# Designing a minibinder against RlpA

The target is a probable endolytic peptidoglycan transglycosylase, RlpA, from Acidobacteriota, and the sequence shown may be one domain of it. The site combines several strands, a neighbouring helix rich in basic residues, and the surrounding loops.

Target sequence: MVVKTFKTKTRSETFRKCGLLVFLAGLAVFWTGCHHRGVIVAPPSPAPAPVPPSNGRPPSTTQKQPPAPAPITQGEEGIASWYGHPFDGRATASGETFNMHAMTAAHRTLPFGTVVRVHDLENGQSVVVRINDRGPFVEGRIIDLSYAAAMAMHMPGTAVVRLEVLNAGPDSSGGIYSVQIGAFLDRSNAERLKHRAEKKFHPVIIRTAEHGNGVFNLVLVGQESTSAQAQELASQLVREKLATETYVIRIN

Starting minibinder, 68 residues: MKVENYIVKYKGKDMKVKIIELESEDDDEDDLLMIFHDGYVYSAFDDEEEVERLLKVVFENYLEEEKR

The two are predicted to dock like this:
């Protein structure tokens, strides 16, 4: 156990640390932070979250390089991950049923129906997917692949990738971009954050999204005409302490 | 802003979560929590019942993923 001790000043820090572990007291709950005031546990290196393993990975050597794509002069770079069975059969943000065996992916801002070649910058593999969902909502992650797409790319858990747009989907017209500042299980609490944001920012909307076994209430701020304008809005929202993590999301 | 890492134990399984607390400038308002698991970010106000309901949903999704 690695424990870094410092004094903190919050009105409820000690109680919340203890109370958080007790929330699941239906089992023997092990608390790692409740014992000491102001303790910050050094973050465990976030091993890639337990993503479905790539068991049954096909042989990669004879399929090392797909036909060369069009030259990539510039493309979005970041971390890819993948999702599978817990989401299989659930509605995506586009309204399609997620099929973990289809070559699809989630992206925050690309139009639904966009066809993207995903280049793994570490192993040289690539895969072609169609955007049918929104997300991911993790700093540095830019795309979540279906299980089938991850397997086809021989992706271990996560990968550093570059995206190449091959075909803008049928809804390639101008985007409307908002900043997601919250995802609440309870609608009433999403309304509380909306009300706080409305003191300085307009519009603020709440939109539902399914994720796993939950329906979440997303708090979305602004209707910007470019992703860059939405990023500036995101910076303002962080300065106003309405969020610490934000995501620019295309809402149309 | 406070960052805490937790291990949540339920039904013989461990689930790692990270919680970032965003302190409200208005002392009359509850703090906002950002709760991170498996590349996803969830939101809650600093309320034990809300956090418990949220973590139960997240844990149930985690358990379903492990059944495949």
């Amino acid at each position: 156990m690695v424990v870094k001790t410092f004094k903190t000043k919050t009105r409820s820090e000690t109680f919340r640390k203890c109370g958080l572990l007790v929330f699941l007291a239906g089992l023997a709950v092990f608390w790692t932070g409740c014992h000491h005031r102001g303790v910050i546990v050094a973050p465990p290196s976030p091993a890639p979250a337990p993503v479905p393993p790539s068991n049954g990975r096909p042989p990669s050597t004879t399929q090392k390089q797909p036909p060369a794509p069009a030259p990539i002069t510039q493309g979005e770079e970041g971390i890819a991950s993948w999702y599978g069975h817990p989401f299989d059969g659930r509605a995506t943000a586009s309204g399609e049923t997620f099929n973990m065996h289809a070559m699809t992916a989630a992206h925050r801002t690309l139009p639904f129906g966009t066809v993207v070649r995903v280049h793994d910058l570490e192993n040289g593999q690539s895969v072609v997917v169609r955007i049918n969902d929104r997300g991911p909502f993790v700093e540095g992650r830019i795309i979540d692949l279906s299980y089938a797409a991850a397997m086809a790319m021989h992706m271990p858990g996560t990968a550093v990738v570059r995206l190449e747009v091959l075909n803008a989907g049928p809804d390639s017209s101008g985007g409307i971009y908002s900043v997601q500042i919250g995802a609440f299980l309870d609608r009433s609490n999403a309304e509380r954050l909306k009300h706080r944001a409305e003191k300085k920012f307009h519009p603020v909307i709440i939109r539902t999204a399914e994720h796993g076994n939950g329906v979440f209430n997303l708090v979305l701020v602004g209707q910007e005409s470019t992703s860059a304008q939405a990023q500036e809005l995101a910076s303002q929202l962080v300065r106003e302490k309405l969020a610490t993590e934000t995501y620019v999301i295309r809402i149309n | 802003m406070k960052v805490e890492n937790y291990i949540v134990k339920y039904k013989g399984k461990d689930m790692k979560v990270k919680i970032i607390e965003l302190e409200s400038e208005d002392d009359d308002e509850d703090d906002l929590l950002m709760i991170f698991h498996d590349g996803y970010v969830y939101s809650a106000f600093d309320d034990e019942e809300e956090v418990e309901r949220l973590l139960k949903v997240v844990f149930e999704n985690y358990l379903e993923e492990e059944k495949r």

All structures and outcomes here are predictions, with no binding measurements behind them. Each design adds mutations to the working design, the best binder so far, and replaces it only by ranking better.

## The acidic loop and the fourth strand

What happens with D30E, in a binder loop, and A44S, in its fourth strand? The ranking holds about level, and the starting binder remains the working design. E30 does what the aspartate did, forming a salt bridge with target R192 and a backbone hydrogen bond to R196. Serine 44, like the alanine, only grazes target F184. The pose shifts, but both mutations preserve the local contacts, which may be why so little changes.

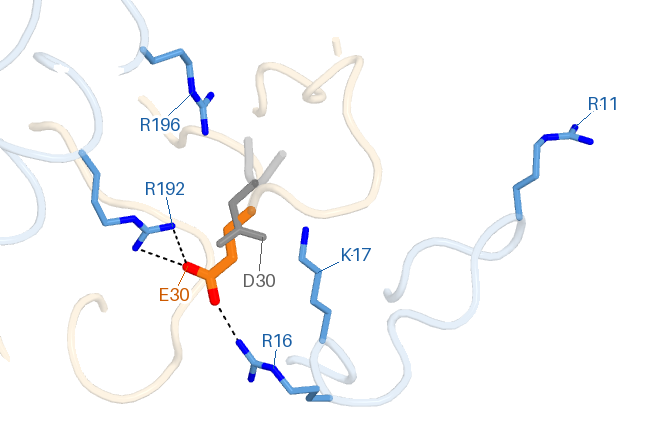
D30E is shown near target R192 and R196, with the old side chain gray, the new one orange and target residues blue. The close-ups each come from a single predicted structure, whose polar contacts are dashed; the description keeps to bonds found in a majority of the models.

How about S43Y in the fourth strand, with E52M in the binder's helix? This design ranks far worse. S43 lay against target G182, A183 and F184, hydrogen bonding to the A183 backbone through both its own backbone and its hydroxyl, while E52 touched target F23. The mutant cannot be placed reliably, so its contacts are unknown. A ring may be too bulky where two backbones come so close.

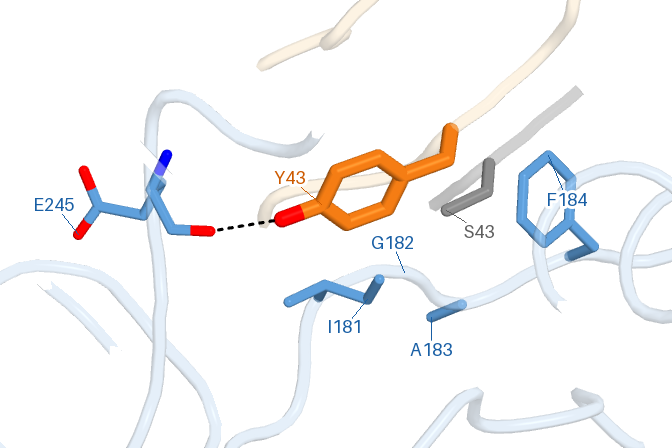
S43Y is shown with target G182, A183 and F184.

What if we try Y42H, also in that strand, with L54E in the helix? It ranks worse. Y42 hydrogen bonded to target H211 and rested on both H211 and F216, and L54 also met F216. Now H42 only brushes target A183, and E54 has no lasting partner. A smaller ring and a charged side chain probably make poor cover for this aromatic patch.

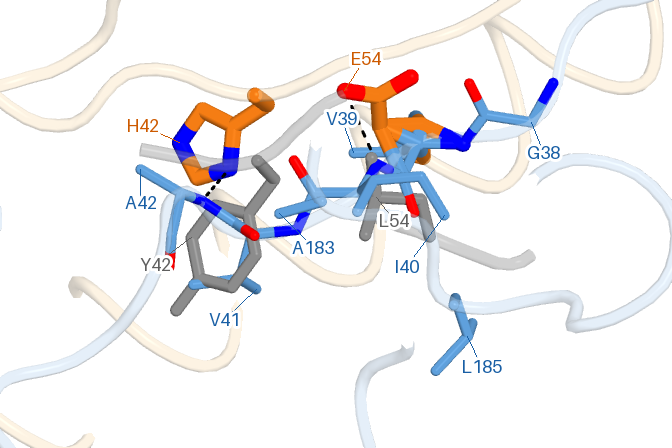
Y42H and L54E are shown with target A183 and L185.

Where do D30L in the loop and K56E in the helix take us? The pair ranks better, and both enter the working design. L30 gives up the salt bridge with target R192 but keeps the backbone hydrogen bond to R196. Position 56 has no stable target contact before or after. As the pose shifts, binder E50 is no longer close to target D186, and binder E52 meets target L24. Relief of repulsion between the two acids may help, though neither mutation can be credited alone.

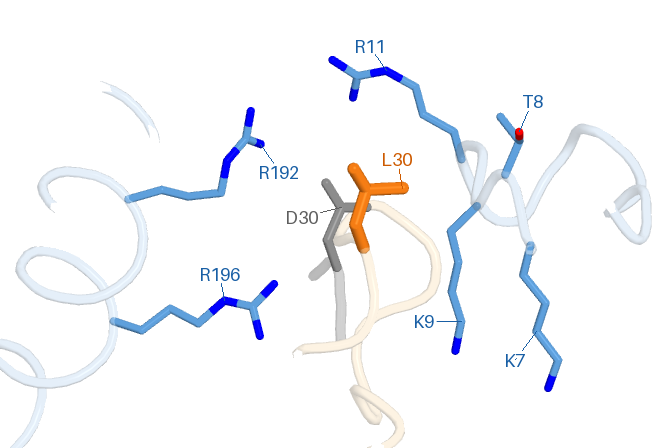
D30L is shown with target R192 and R196.

## Across the binder's strands

What comes of D31N in the loop and F36K in the third strand? This design ranks better and becomes the working design, with D30L and K56E retained. F36 lay against target E245, whereas K36 forms a salt bridge with it. N31 just reaches target K9, where the aspartate had no regular partner. An amine plausibly suits a carboxylate better than a phenyl ring does, but the mutations come together, and the new pose also brings binder I20 onto target T244 and gives binder V41 a backbone hydrogen bond to target H211.

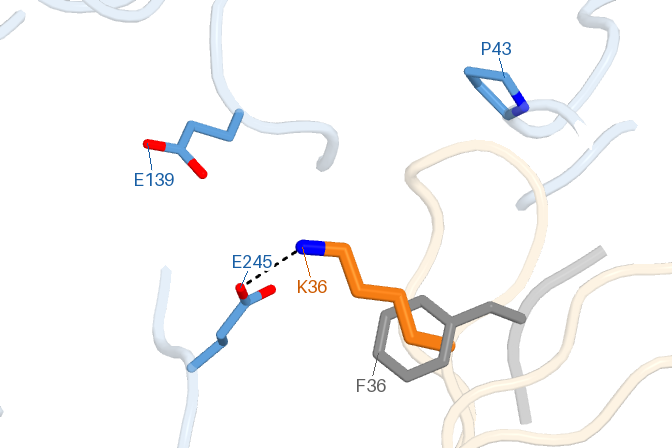
F36K is shown with target E139 and E245.

And K9R in the first strand, with M34H in the third? The result ranks worse. Position 9 trades a glancing contact with target L27 for packing against V39. M34 sat on target T244, but histidine only skims that residue and its neighbours. Binder E29 also loses its salt bridge with target R196. Flexible methionine may fit this surface more easily than a polar ring.

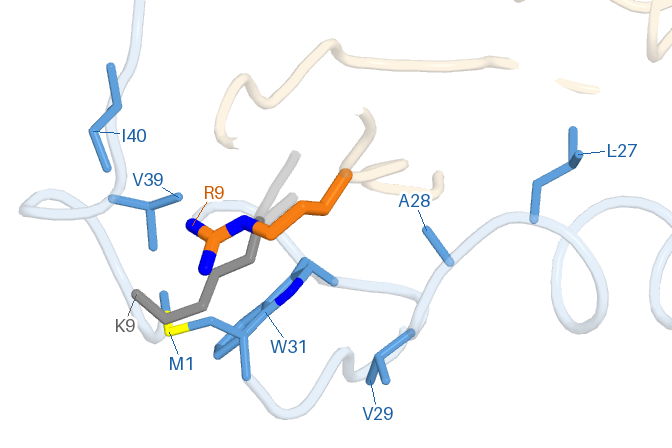
K9R is shown with target L27 and V39.

How does S43Y fare when its partner is V41A, in the same strand? It ranks far worse. A41 loses valine's backbone hydrogen bond to target H211 and most of its contact with E245. Y43 keeps the backbone pairing with target A183 and reaches I181 and the E245 backbone, but serine's side-chain bond to A183 is gone. Both designs containing S43Y fall sharply, which casts suspicion on the tyrosine despite its added contacts.

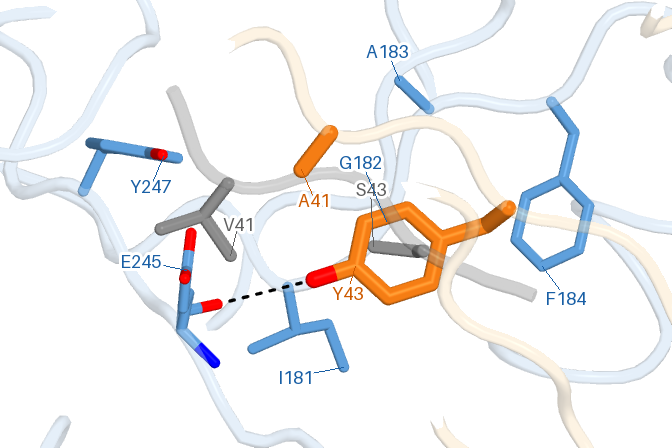
S43Y and V41A are shown with target I181, A183, F184 and E245.

What about L22F in the second strand, with L30D restoring the loop's aspartate? Together they rank worse. F22 keeps leucine's contacts with target A243 and T244 and adds K241. D30 regains the salt bridge with target R192 but lacks the backbone bond to R196. Meanwhile, binder E29 loses its bridge to target K199, and binder L32 leaves target L193. Those losses may outweigh the recovered charge pair.

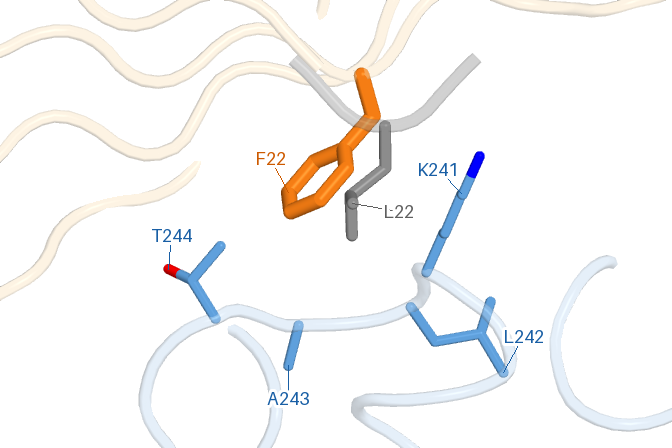
L22F is shown with target K241, A243 and T244.

## The target's helix and nearby loops

Suppose we make F45Y in the fourth strand and E52Y in the helix: what follows? The design ranks worse. F45 nestled among target F184, N189, R192, L193 and R196. Tyrosine hydrogen bonds to the L193 backbone but no longer packs against L193 or R196, and binder E29 loses its salt bridges. Y52 engages target F23, where E52 had no lasting contact. The added hydroxyl at 45 may unsettle the fit along the target helix.

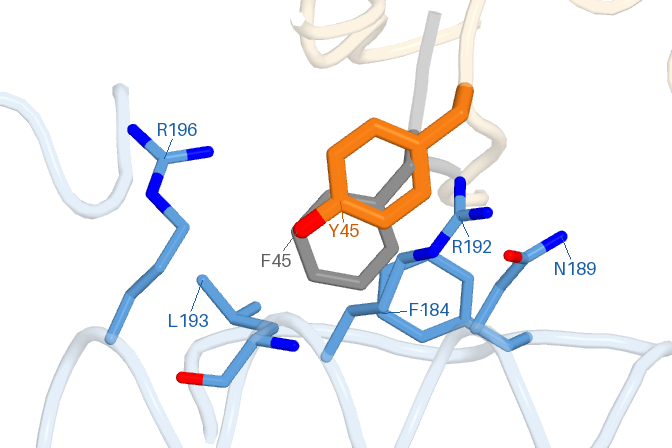
F45Y is shown with target F184, N189, R192, L193 and R196.

What do K36Y and Y40F do, in the third and fourth strands? They rank far worse. Y36 touches target E245 and hydrogen bonds to T244, but the salt bridge disappears. F40 finds new packing, including target F137 and F216, yet loses tyrosine's hydrogen bond to R141. Each mutation removes a polar interaction with a charged target residue, and the new contacts apparently do not compensate.

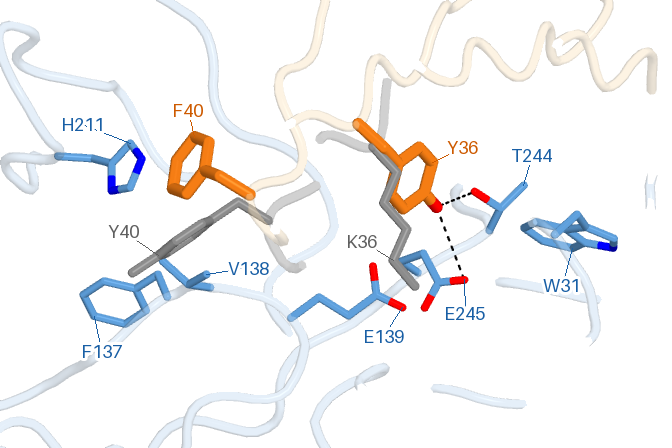
Y40F and K36Y are shown with target F137, V138, H211, T244 and E245.

Which way do L30W in the loop and F59M in the helix move the ranking? This binder ranks far worse. W30 leans on target R196 in place of the backbone hydrogen bond, while M59 grazes target L27 from a previously unengaged position. Again binder E29 loses target K199, and binder L32 loses target L193. The large indole may push the loop out of position.

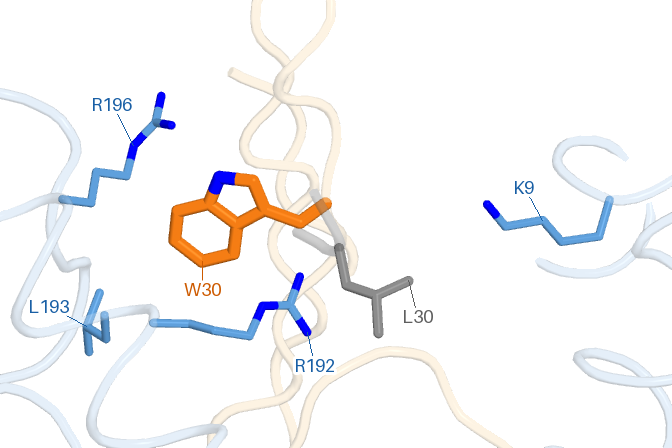
L30W is shown with target R192, L193 and R196.

What if both mutations, F59V and N61H, lie in the binder's helix? The outcome ranks far worse. Position 59 has no persistent target contact with either side chain, and H61 keeps asparagine's contact with target N213 while adding G212. The pose shifts, but these contacts do not explain the drop.

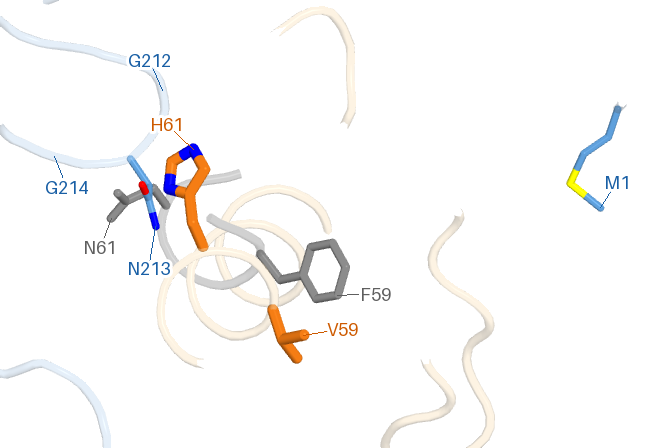
N61H and F59V are shown with target G212, N213 and G214.

## The paired strands and their surroundings

How does the binder respond to S43K in the fourth strand and E50M in the helix? It ranks far worse, and no dependable placement emerges. S43 had bonded to target A183, and E50 had packed against and hydrogen bonded to target N189. Lysine is probably too long for serine's niche, and methionine is a poor substitute for a hydrogen-bonding carboxylate, so either could contribute.

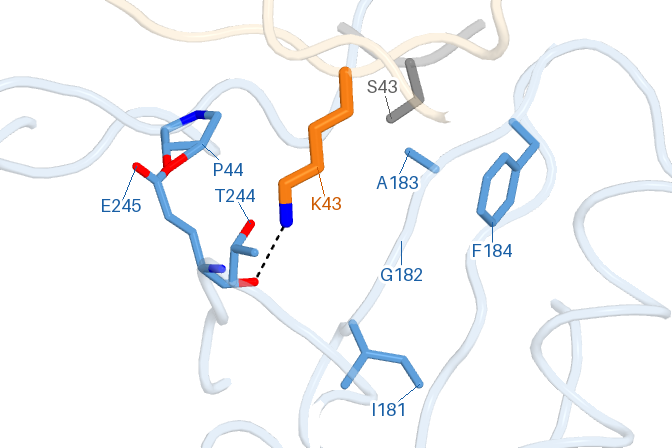
S43K is shown with target G182, A183, F184 and E245.

What should we expect of L33F in the third strand and D46Y in the loop before the helix? This pair ranks far worse. Neither residue at 33 holds a target contact, and position 46 merely exchanges faint contacts with target K7 and K9 for faint ones with F6 and K7. That explains little. The effect may be indirect, since binder I20 and L32 come away from target T244 and L193, respectively.

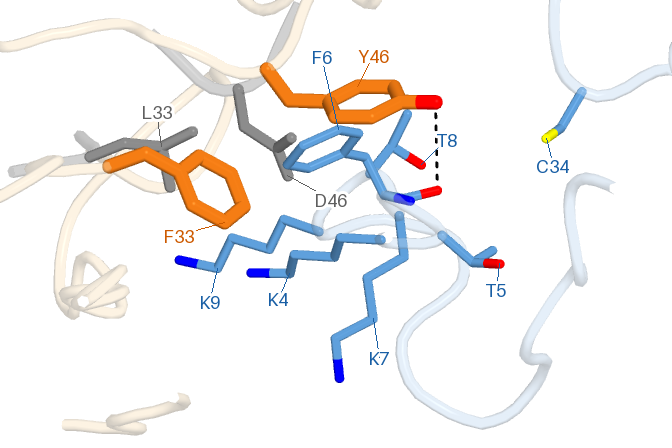
D46Y and L33F are shown with target F6, K7 and K9.

What happens when E48Q and E65Q neutralize two acids in the helix? The mutant ranks worse. Position 48 moves from target K7 to F23, and position 65 leaves target N213 to brush P86 and F87. Binder I20 and M34 both lose target T244. Negative charge near the target's lysine may have helped set the pose, though that is not tested alone.

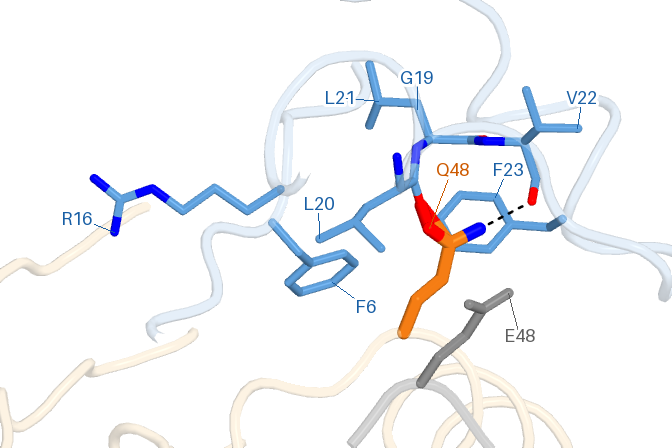
E48Q is shown with target F6, R16 and F23.

And how do E4Q in the first strand and S43E in the fourth compare with the working design? They rank far worse. Q4 loses only slight contacts with target K4 and T5. E43 still touches target G182 and F184, but serine's hydrogen bonds to A183 vanish, including the backbone pairing. Disruption there seems the likelier cause, consistent with the sharp fall of every design that enlarges residue 43.

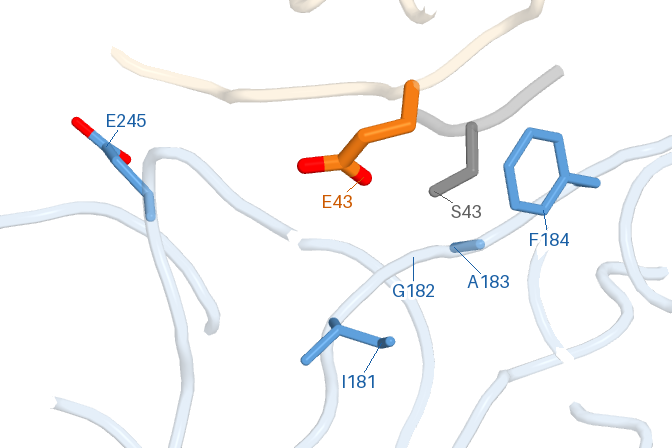
S43E is shown with target G182, A183 and F184.

## The whole interface

The best design overall carries D30L, D31N, F36K and K56E. It ranks far better than the start, and its interface is predicted with confidence.

Final sequence: MKVENYIVKYKGKDMKVKIIELESEDDDELNLLMIKHDGYVYSAFDDEEEVERLLEVVFENYLEEEKR

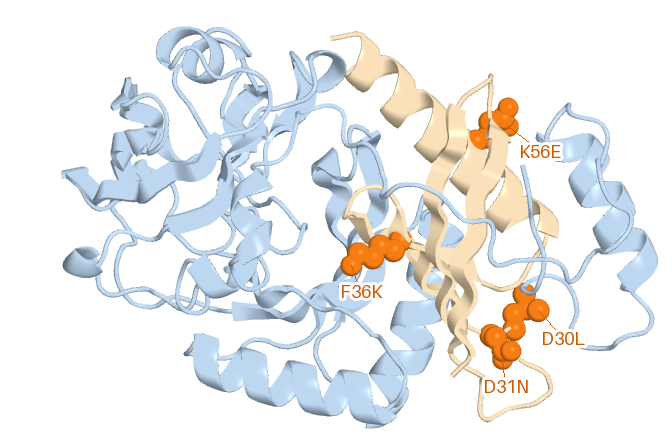
The final complex is shown with the target pale blue, the binder pale orange and the side chains that differ from the start as orange spheres.

So what does this target want? Because the mutations come in pairs, preferences at single positions remain inferences. The predictions favor a binder strand paired with target A183, with a small hydrogen-bonding serine at 43. Around it they favor aromatic residues: binder Y40 bonding to target R141, Y42 against target H211 and F216 with support from nonpolar L54, and F45 between target F184 and the target helix. Binder L32 covers target F184 and L193, while binder I20, L22 and M34 offer nonpolar surface to target T244.

Around this core, the predictions favor complementary charges, with binder K36 facing target E245 and binder E29 facing target R196 and K199. At binder position 30, leucine is compatible with the backbone bond to target R196, and a salt bridge appears dispensable. The predictions argue against larger residues at 43, tryptophan at 30, more polar replacements at 34, 45 or 54, and changes that pull the E29 loop away from the target helix, even when new contacts appear elsewhere.